A binder for this bacterial PIN domain-containing protein faces a mostly helical surface where leucines and valines lie among charged and polar side chains. Covering the nonpolar groups releases water, but any polar group buried alongside them needs a new hydrogen-bonding partner.

Target sequence: MVLVDTNVLIDVLEDDPQWAEWSVTRLRQLSAAHELAINPIVYAELSLAFEQVEELETVVSDLQLRFMEIPRAALFLAGKAFMRYRRKGGMKHNVLPDFFIGAHAAVAELPLLTRDTRRYRTYFPTVHVISPDA

Starting nanobody (VHH) sequence: EVQLVESGGGLVQPGGSLRLSCAASGFTFRVFSMSWVRQAPGKGLEWVATISPTGSSTDYVDSVKGRFTISRDNAKKSLYLQMNSLRAEDTAVYYCARLGLRDNEIDYRGQGTLVTVSS

This is the structural model for those sequences.
């Protein structure tokens, strides 16, 4: 099972001129051998691209994405990782989506497919990150 | 529901040209590879051409290379086949087909559009 980050899906849905081909290729490669998953945070971020919930549900169904609830242990870890971010001089006042996504991958021991790796590598170093630079 | 609706078929002389269109709806068009397949009278289905989701990769059966061009417009959710230098053996019902993500096999096709190449 591979957890898929929002940016990979947005690359494909918006036909990103730089990243759509990489993101499509990796989604297809991984889906041949693994079940792909999203969580509530990724779902909520994707919703920004659609006017109707039915449109987003069609994407989820077409890509055969499994919806996985975030375990409470991962929610707790996300809060603790955010505290470390603040102590290192981070300026955001609310827990960022990346901390929920990274904590979910860490606790559930899932590979994470993402294009943007910096925070995941810093705050969730045990997570196997699948990215363009790995 | 998945819908694929072909148009642009008709009667044409040998050496002529036609442009087929396929309107897609009810699915996330841009994430699927798409194909044209055809069925000549009394024959089985023959694969004609395939295009990748972004349009960056295309492939053709040898008998149409250099004569046919597959293309897509993801914003319009449309697939096209430009057919030039048509021959009698190109006479067939042409189908727009979607390829499954996991096995790259046809999972949906339209009703077809008839192309007749006759003098």
């Amino acid at each position: 099972m591979v957890l898929v980050d929002t940016n990979v899906l947005i690359d494909v849905l918006e036909d990103d001129p730089q990243w759509a081909e990489w993101s499509v290729t990796r989604l297809r490669q991984l889906s041949a051998a693994h079940e792909l998953a999203i969580n509530p945070i990724v779902y909520a971020e994707l919703s920004l691209a659609f006017e109707q919930v039915e449109e987003l549900e069609t994407v989820v169904s077409d890509l055969q994405l499994r919806f996985m609830e975030i375990p409470r242990a991962a929610l707790f870890l996300a809060g603790k990782a955010f505290m470390r971010y603040r102590r290192k001089g981070g300026m955001k006042h609310n827990v960022l989506p990346d901390f929920f996504i990274g904590a979910h991958a860490a606790v559930a021991e899932l590979p994470l497919l993402t294009r943007d790796t910096r925070r995941y590598r810093t705050y969730f170093p045990t997570v196997h990150v699948i990215s363009p630079d790995a | 529901e998945v819908q694929l609706v072909e148009s642009g078929g008709g009667l044409v002389q040998p050496g002529g040209s036609l442009r087929l269109s396929c309107a897609a709806s009810g699915f996330t068009f841009r994430v699927f590879s798409m194909s044209w397949v055809r069925q000549a009278p009394g024959k089985g289905l023959e694969w004609v051409a395939t295009i990748s989701p972004t349009g960056s990769s295309t492939d053709y059966v040898d008998s149409v290379k250099g004569r046919f061009t597959i293309s897509r417009d993801n914003a319009k959710k449309s697939l096209y086949l430009q057919m030039n230098s048509l021959r009698a053996e190109d006479t067939a019902v042409y189908y727009c087909a979607r390829l499954g993500l996991r096995d790259n096999e046809i999972d949906y096709r339209g009703q077809g559009t008839l192309v007749t190449v006759s003098s």

Nothing here is measured; all structures and binding effects are computed predictions. Residues are numbered sequentially along each chain, not by an antibody scheme. Each candidate is made from and compared with the incumbent, the best design so far.

Following S56H and L101R, predicted binding is reduced. The mutations put an imidazole in CDR2 and replace a CDR3 leucine with a cation. Neither this candidate nor the starting design is placed reliably on the target, so contacts cannot explain the decline.

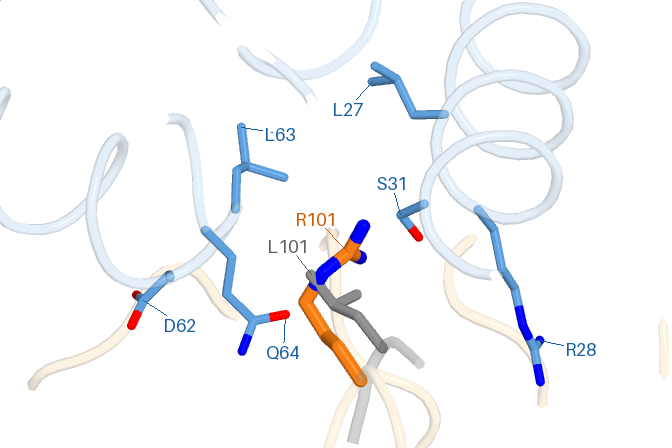
L101R is shown near target Leu27, Arg28 and Leu63, with the old side chain gray, the new one orange and target residues blue. Only one of the repeated predictions is pictured each time, with dashes for its possible hydrogen bonds; a bond that most other predictions lack is treated as absent in the text.

For S56H with L101Q, the predicted verdict is neutral. Uncharged glutamine appears better tolerated than arginine at binder position 101, but the binding mode remains uncertain and the starting design stays.

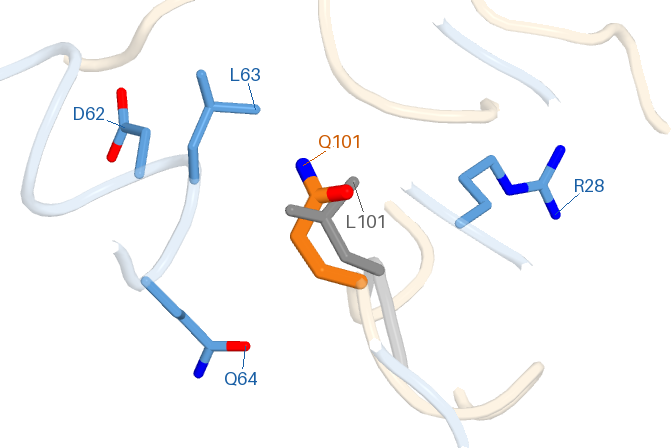
L101Q is shown with target Arg28, Asp62, Leu63 and Gln64.

The computed binding call for F27Y is no change. Adding a hydroxyl to this CDR1 ring yields no dependable placement, and the mutation is dropped.

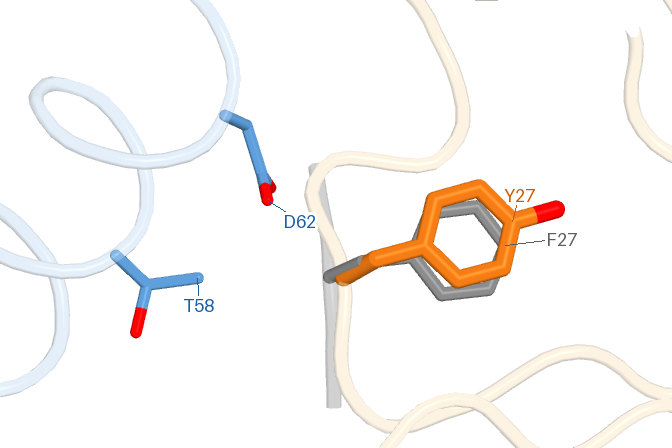
F27Y is shown with target Thr58 and Asp62.

V31Y is predicted to strongly favor complex formation. A defined interface emerges, in which the CDR1 tyrosine lies against target Leu27, Arg28 and Leu63 and its backbone hydrogen-bonds to Arg28. The ring plausibly covers nonpolar surface that valine cannot reach. This candidate becomes the incumbent.

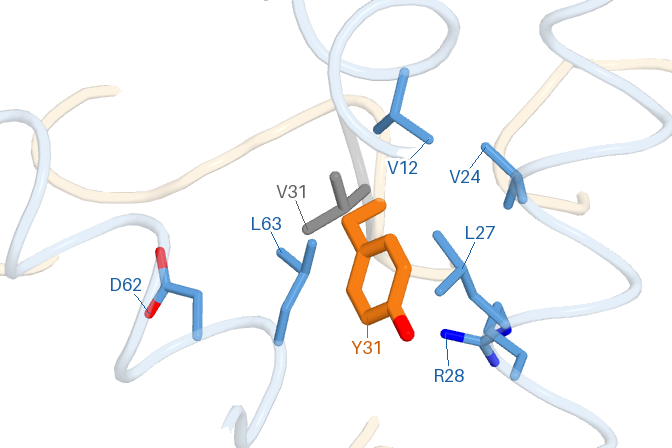
V31Y is shown with target Leu27, Arg28 and Leu63.

Following Y31I and D103T, predicted binding is sharply reduced. Isoleucine keeps the backbone bond to target Arg28 and touches Asp62 and Leu63, but loses the ring's packing against Leu27 and Arg28. Binder position 103 has no persistent contact in either form, so the missing ring is the likelier cause, though it is not isolated.

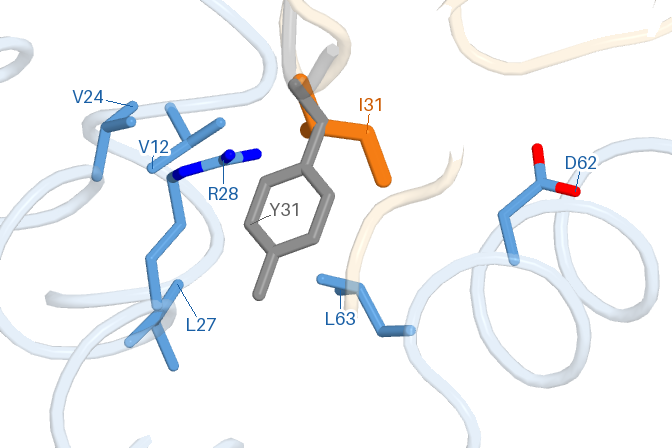
Y31I is shown with target Leu27, Arg28, Asp62 and Leu63.

For F27Y with T28F, the modelled verdict is strongly unfavorable. Binder position 27 stays peripheral. At position 28, phenylalanine adds contacts with target Val12, Leu13 and Val59 but forfeits threonine's side-chain hydrogen bond to Asp62. Binder Thr54 also loses its bond to target Glu21. The extra nonpolar contact apparently fails to repay these losses.

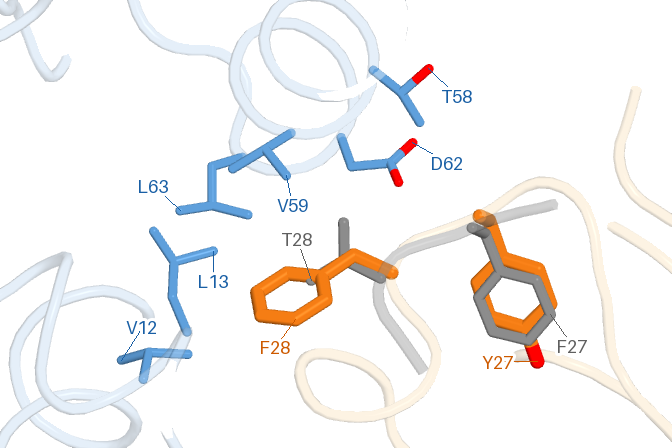
T28F and F27Y are shown with target Val12, Leu13, Val59 and Asp62.

The predicted call for T28K is a large loss. The binder is no longer placed reliably. Lysine might seem a natural partner for target Asp62, but its long, flexible chain probably cannot reproduce threonine's short-range hydrogen bond.

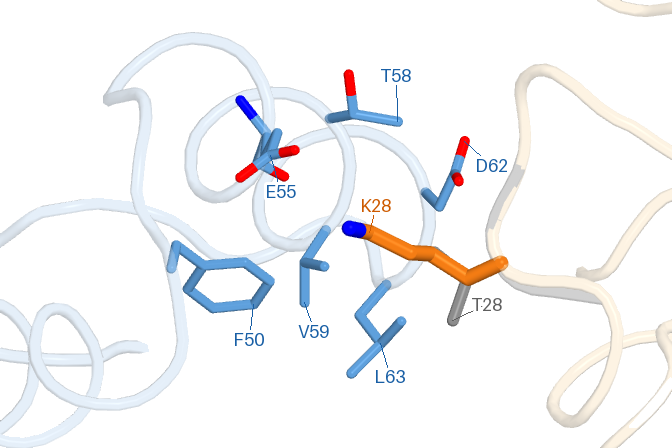
T28K is overlaid on the earlier design's pose near target Thr58, Val59 and Asp62.

Y31V with E105T is expected to disfavor complex formation. Valine retains the backbone bond to target Arg28 and contact with Leu63, but no longer lies against Leu27 or Arg28. Binder position 105 makes no lasting contact either way. New hydrogen bonds from binder Arg102 to target His34 and Gln64 seem insufficient compensation, and the V31Y design remains the incumbent.

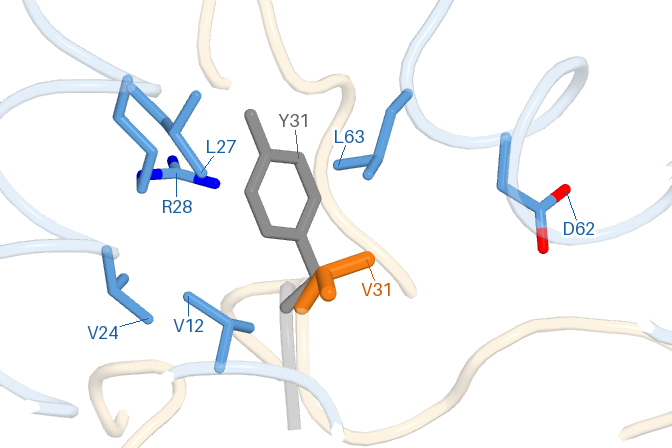
Y31V is shown with target Leu27, Arg28 and Leu63.

Following S33V and L101W, predicted binding is enhanced. In CDR1, valine rests against target Arg28, which serine only grazes. In CDR3, leucine's contact with target Gln64 gives way to a tryptophan that spans Leu27, Arg28, Ser31 and Leu63 and hydrogen-bonds to Ser31 and the Leu63 backbone. Binder Tyr31 meanwhile trades target Leu27 for Val12 and bonds to the Leu9 backbone. Broader burial may explain the gain, though neither mutation can be credited alone. Both are carried forward.

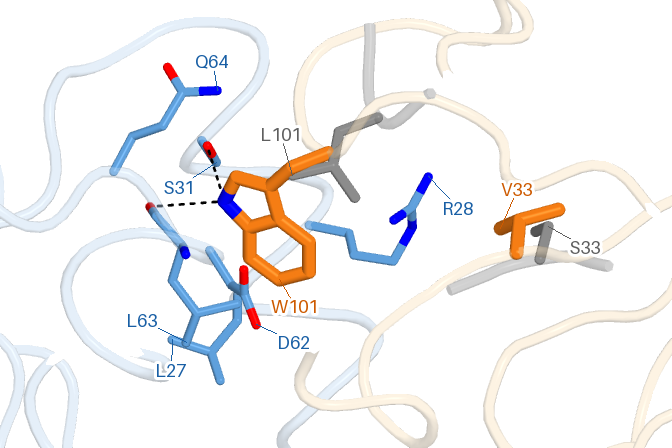
L101W and S33V are shown with target Leu27, Arg28, Ser31 and Leu63.

For W101V with R102N, the computed verdict is neutral. Both smaller residues merely skim the target, giving up the tryptophan's contacts and the arginine's bonds to the backbone of target Ser31 and His34. Binder Thr28 and Tyr31 revert to their earlier packing. The contacts do not explain why so little is lost, and the incumbent stays.

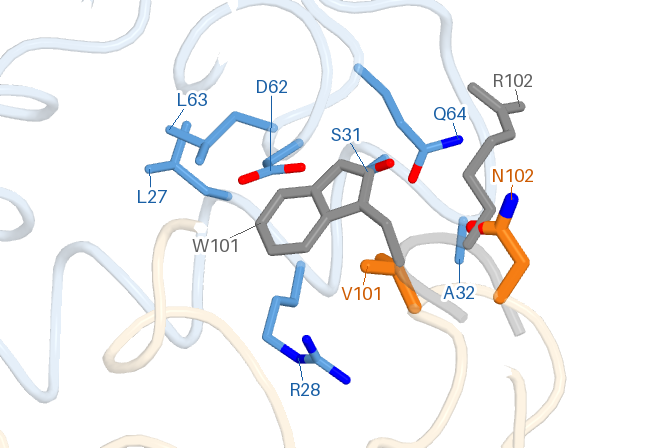
W101V and R102N are shown with target Arg28, Ser31 and Gln64.

The modelled call for Y31R is a large loss. The incumbent's tyrosine sits among target Val12, Leu13 and Leu63 and bonds to the Leu9 backbone, whereas the arginine variant has no well-defined placement. Burying a charge among these aliphatic groups is probably costly.

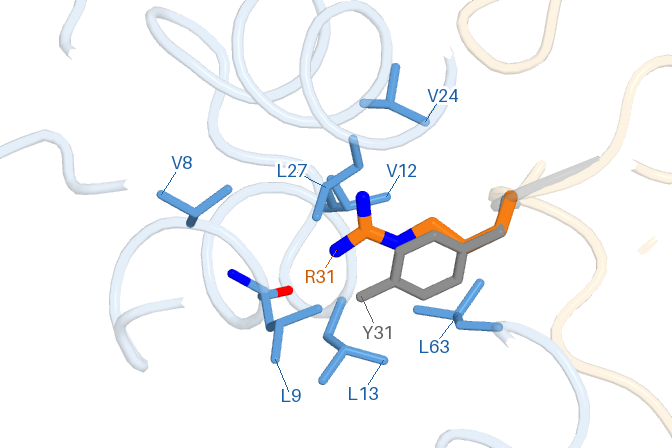
Y31R is overlaid on the earlier design's pose near target Leu9, Val12, Leu13 and Leu63.

Y31H is predicted to strongly disfavor complex formation. The binding mode again becomes uncertain. Histidine is aromatic but shorter and more polar than tyrosine, so it may neither reach the target Leu9 backbone nor suit the surrounding nonpolar patch.

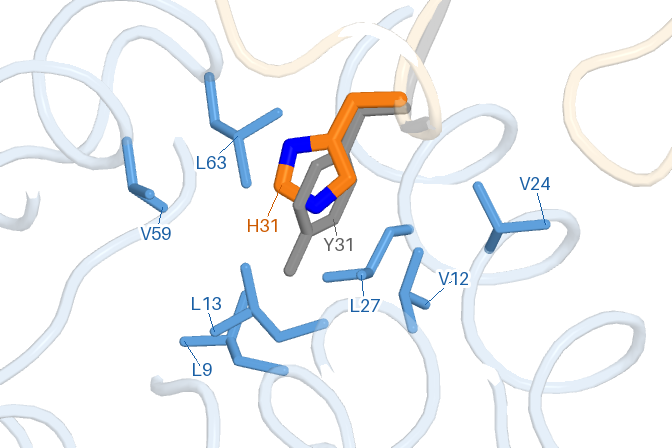
Y31H is overlaid on the earlier design's pose near target Leu9, Val12 and Leu63.

Following F32I and N104D, predicted binding falls steeply, and no reliable complex remains. In the incumbent, binder Phe32 lies against target Asp62, while binder Asn104 only brushes target Arg28. Exchanging a flat ring for a branched chain, adding a charge to CDR3, or both could be responsible.

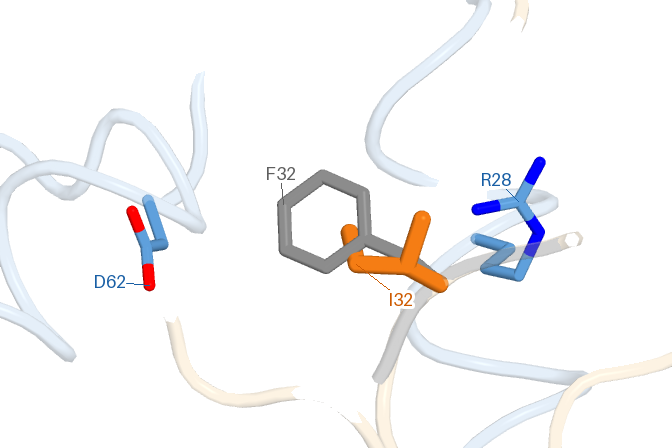
F32I is overlaid on the earlier design's pose near target Arg28 and Asp62.

For F32W with W101Y, the predicted verdict is strongly unfavorable. Both positions stay aromatic, yet the placement becomes uncertain. The larger ring may crowd target Asp62, or tyrosine may fit poorly where tryptophan bridges target Ser31 and Leu63; the two effects cannot be separated.

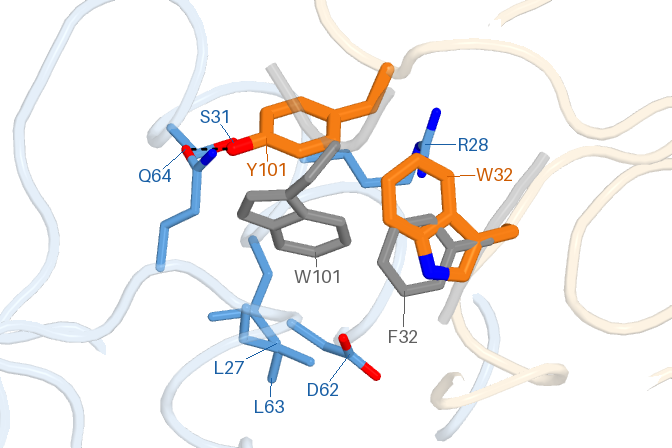
W101Y and F32W are shown with target Ser31, Asp62 and Leu63.

The computed call for G100A with D103N is a gain. Both CDR3 positions make only glancing contact with target Arg28 before and after, so contacts offer no explanation. Alanine may stiffen the loop, or removing a negative charge may help near a site rich in acidic residues. Both mutations enter the incumbent.

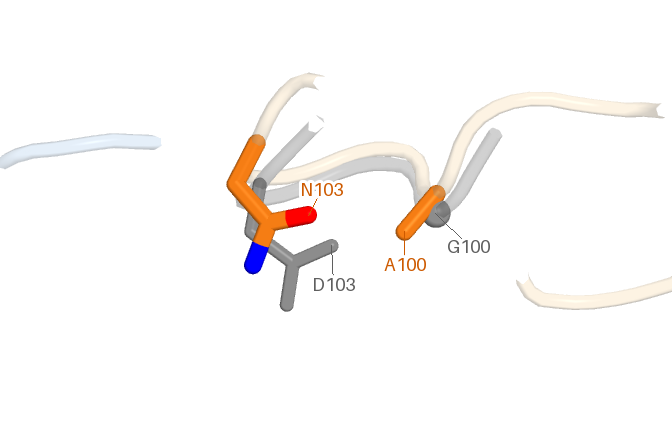
G100A and D103N are shown with no target residue close enough to draw.

R30S with T54G is expected to strongly disfavor complex formation. In the incumbent, binder Arg30 lies along target Val12 and Leu13 and bonds to the Leu13 backbone, while Thr54 in CDR2 touches target Ala20 and bonds to Glu21. Shortening both leaves no dependable placement, plausibly because two supports disappear together.

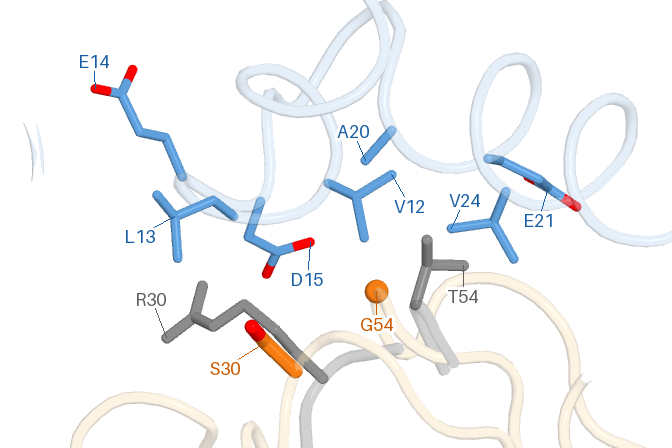
R30S and T54G are shown with target Val12, Leu13, Ala20 and Glu21.

Following T28I, predicted binding is greatly reduced, and the binding mode is unresolved. Isoleucine keeps threonine's branching but is larger and lacks the hydroxyl that bonds to target Asp62. Together with the phenylalanine and lysine variants, this suggests that the position needs a compact hydrogen-bond donor.

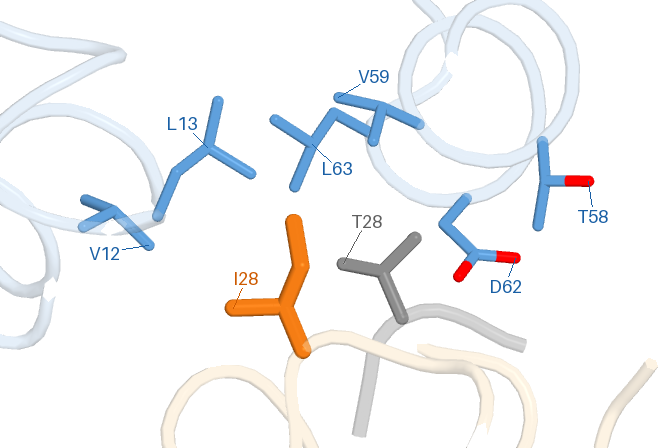
T28I is overlaid on the earlier design's pose near target Val59, Asp62 and Leu63.

For Y31V with V33Y, the modelled verdict is neutral. Binder Val31 still touches target Val12 and Leu63 but loses Leu9 and Leu13, while binder Tyr33 maintains the packing against target Arg28. The new ring or the remodelled CDR3 may offset the loss of Tyr31, though the contacts do not settle this. The incumbent is retained.

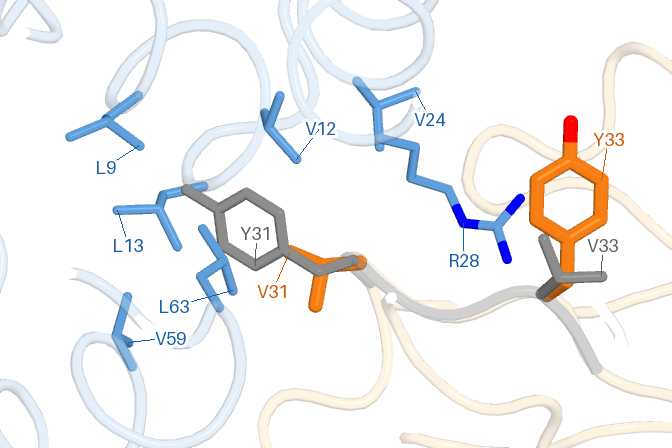
Y31V and V33Y are shown with target Leu9, Val12, Arg28 and Leu63.

The best design overall carries V31Y, S33V, G100A, L101W and D103N. It has a confidently modelled interface and is predicted to bind far better than the starting nanobody.

Final sequence: EVQLVESGGGLVQPGGSLRLSCAASGFTFRYFVMSWVRQAPGKGLEWVATISPTGSSTDYVDSVKGRFTISRDNAKKSLYLQMNSLRAEDTAVYYCARLAWRNNEIDYRGQGTLVTVSS

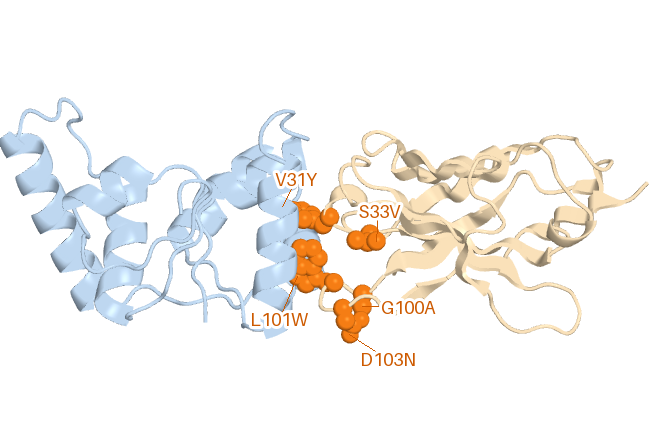
The final complex is shown with the target pale blue, the binder pale orange and side chains that differ from the start as orange spheres.

The predictions favor a binder whose CDR1 covers the target's aliphatic patch while satisfying nearby polar groups. Tyrosine at binder position 31 gives the clearest gain, meeting target Leu9, Val12, Leu13 and Leu63, although valine matches it in a design carrying Tyr33 and the altered CDR3. Binder position 28 favors threonine, small and able to bond to target Asp62, and position 33 suits a side chain that can lie against target Arg28. Binder Arg30, Phe32 and Thr54 are worth keeping, on the evidence of paired mutations only. In CDR3, Ala100 and Asn103 are favored as a pair, whereas Trp101 and Arg102 can be replaced together at little predicted cost despite their broad contacts. The predictions argue against arginine or histidine at binder position 31, bulkier residues at 28, and trading away hydrogen bonds to target Asp62 and Glu21 for extra nonpolar contact.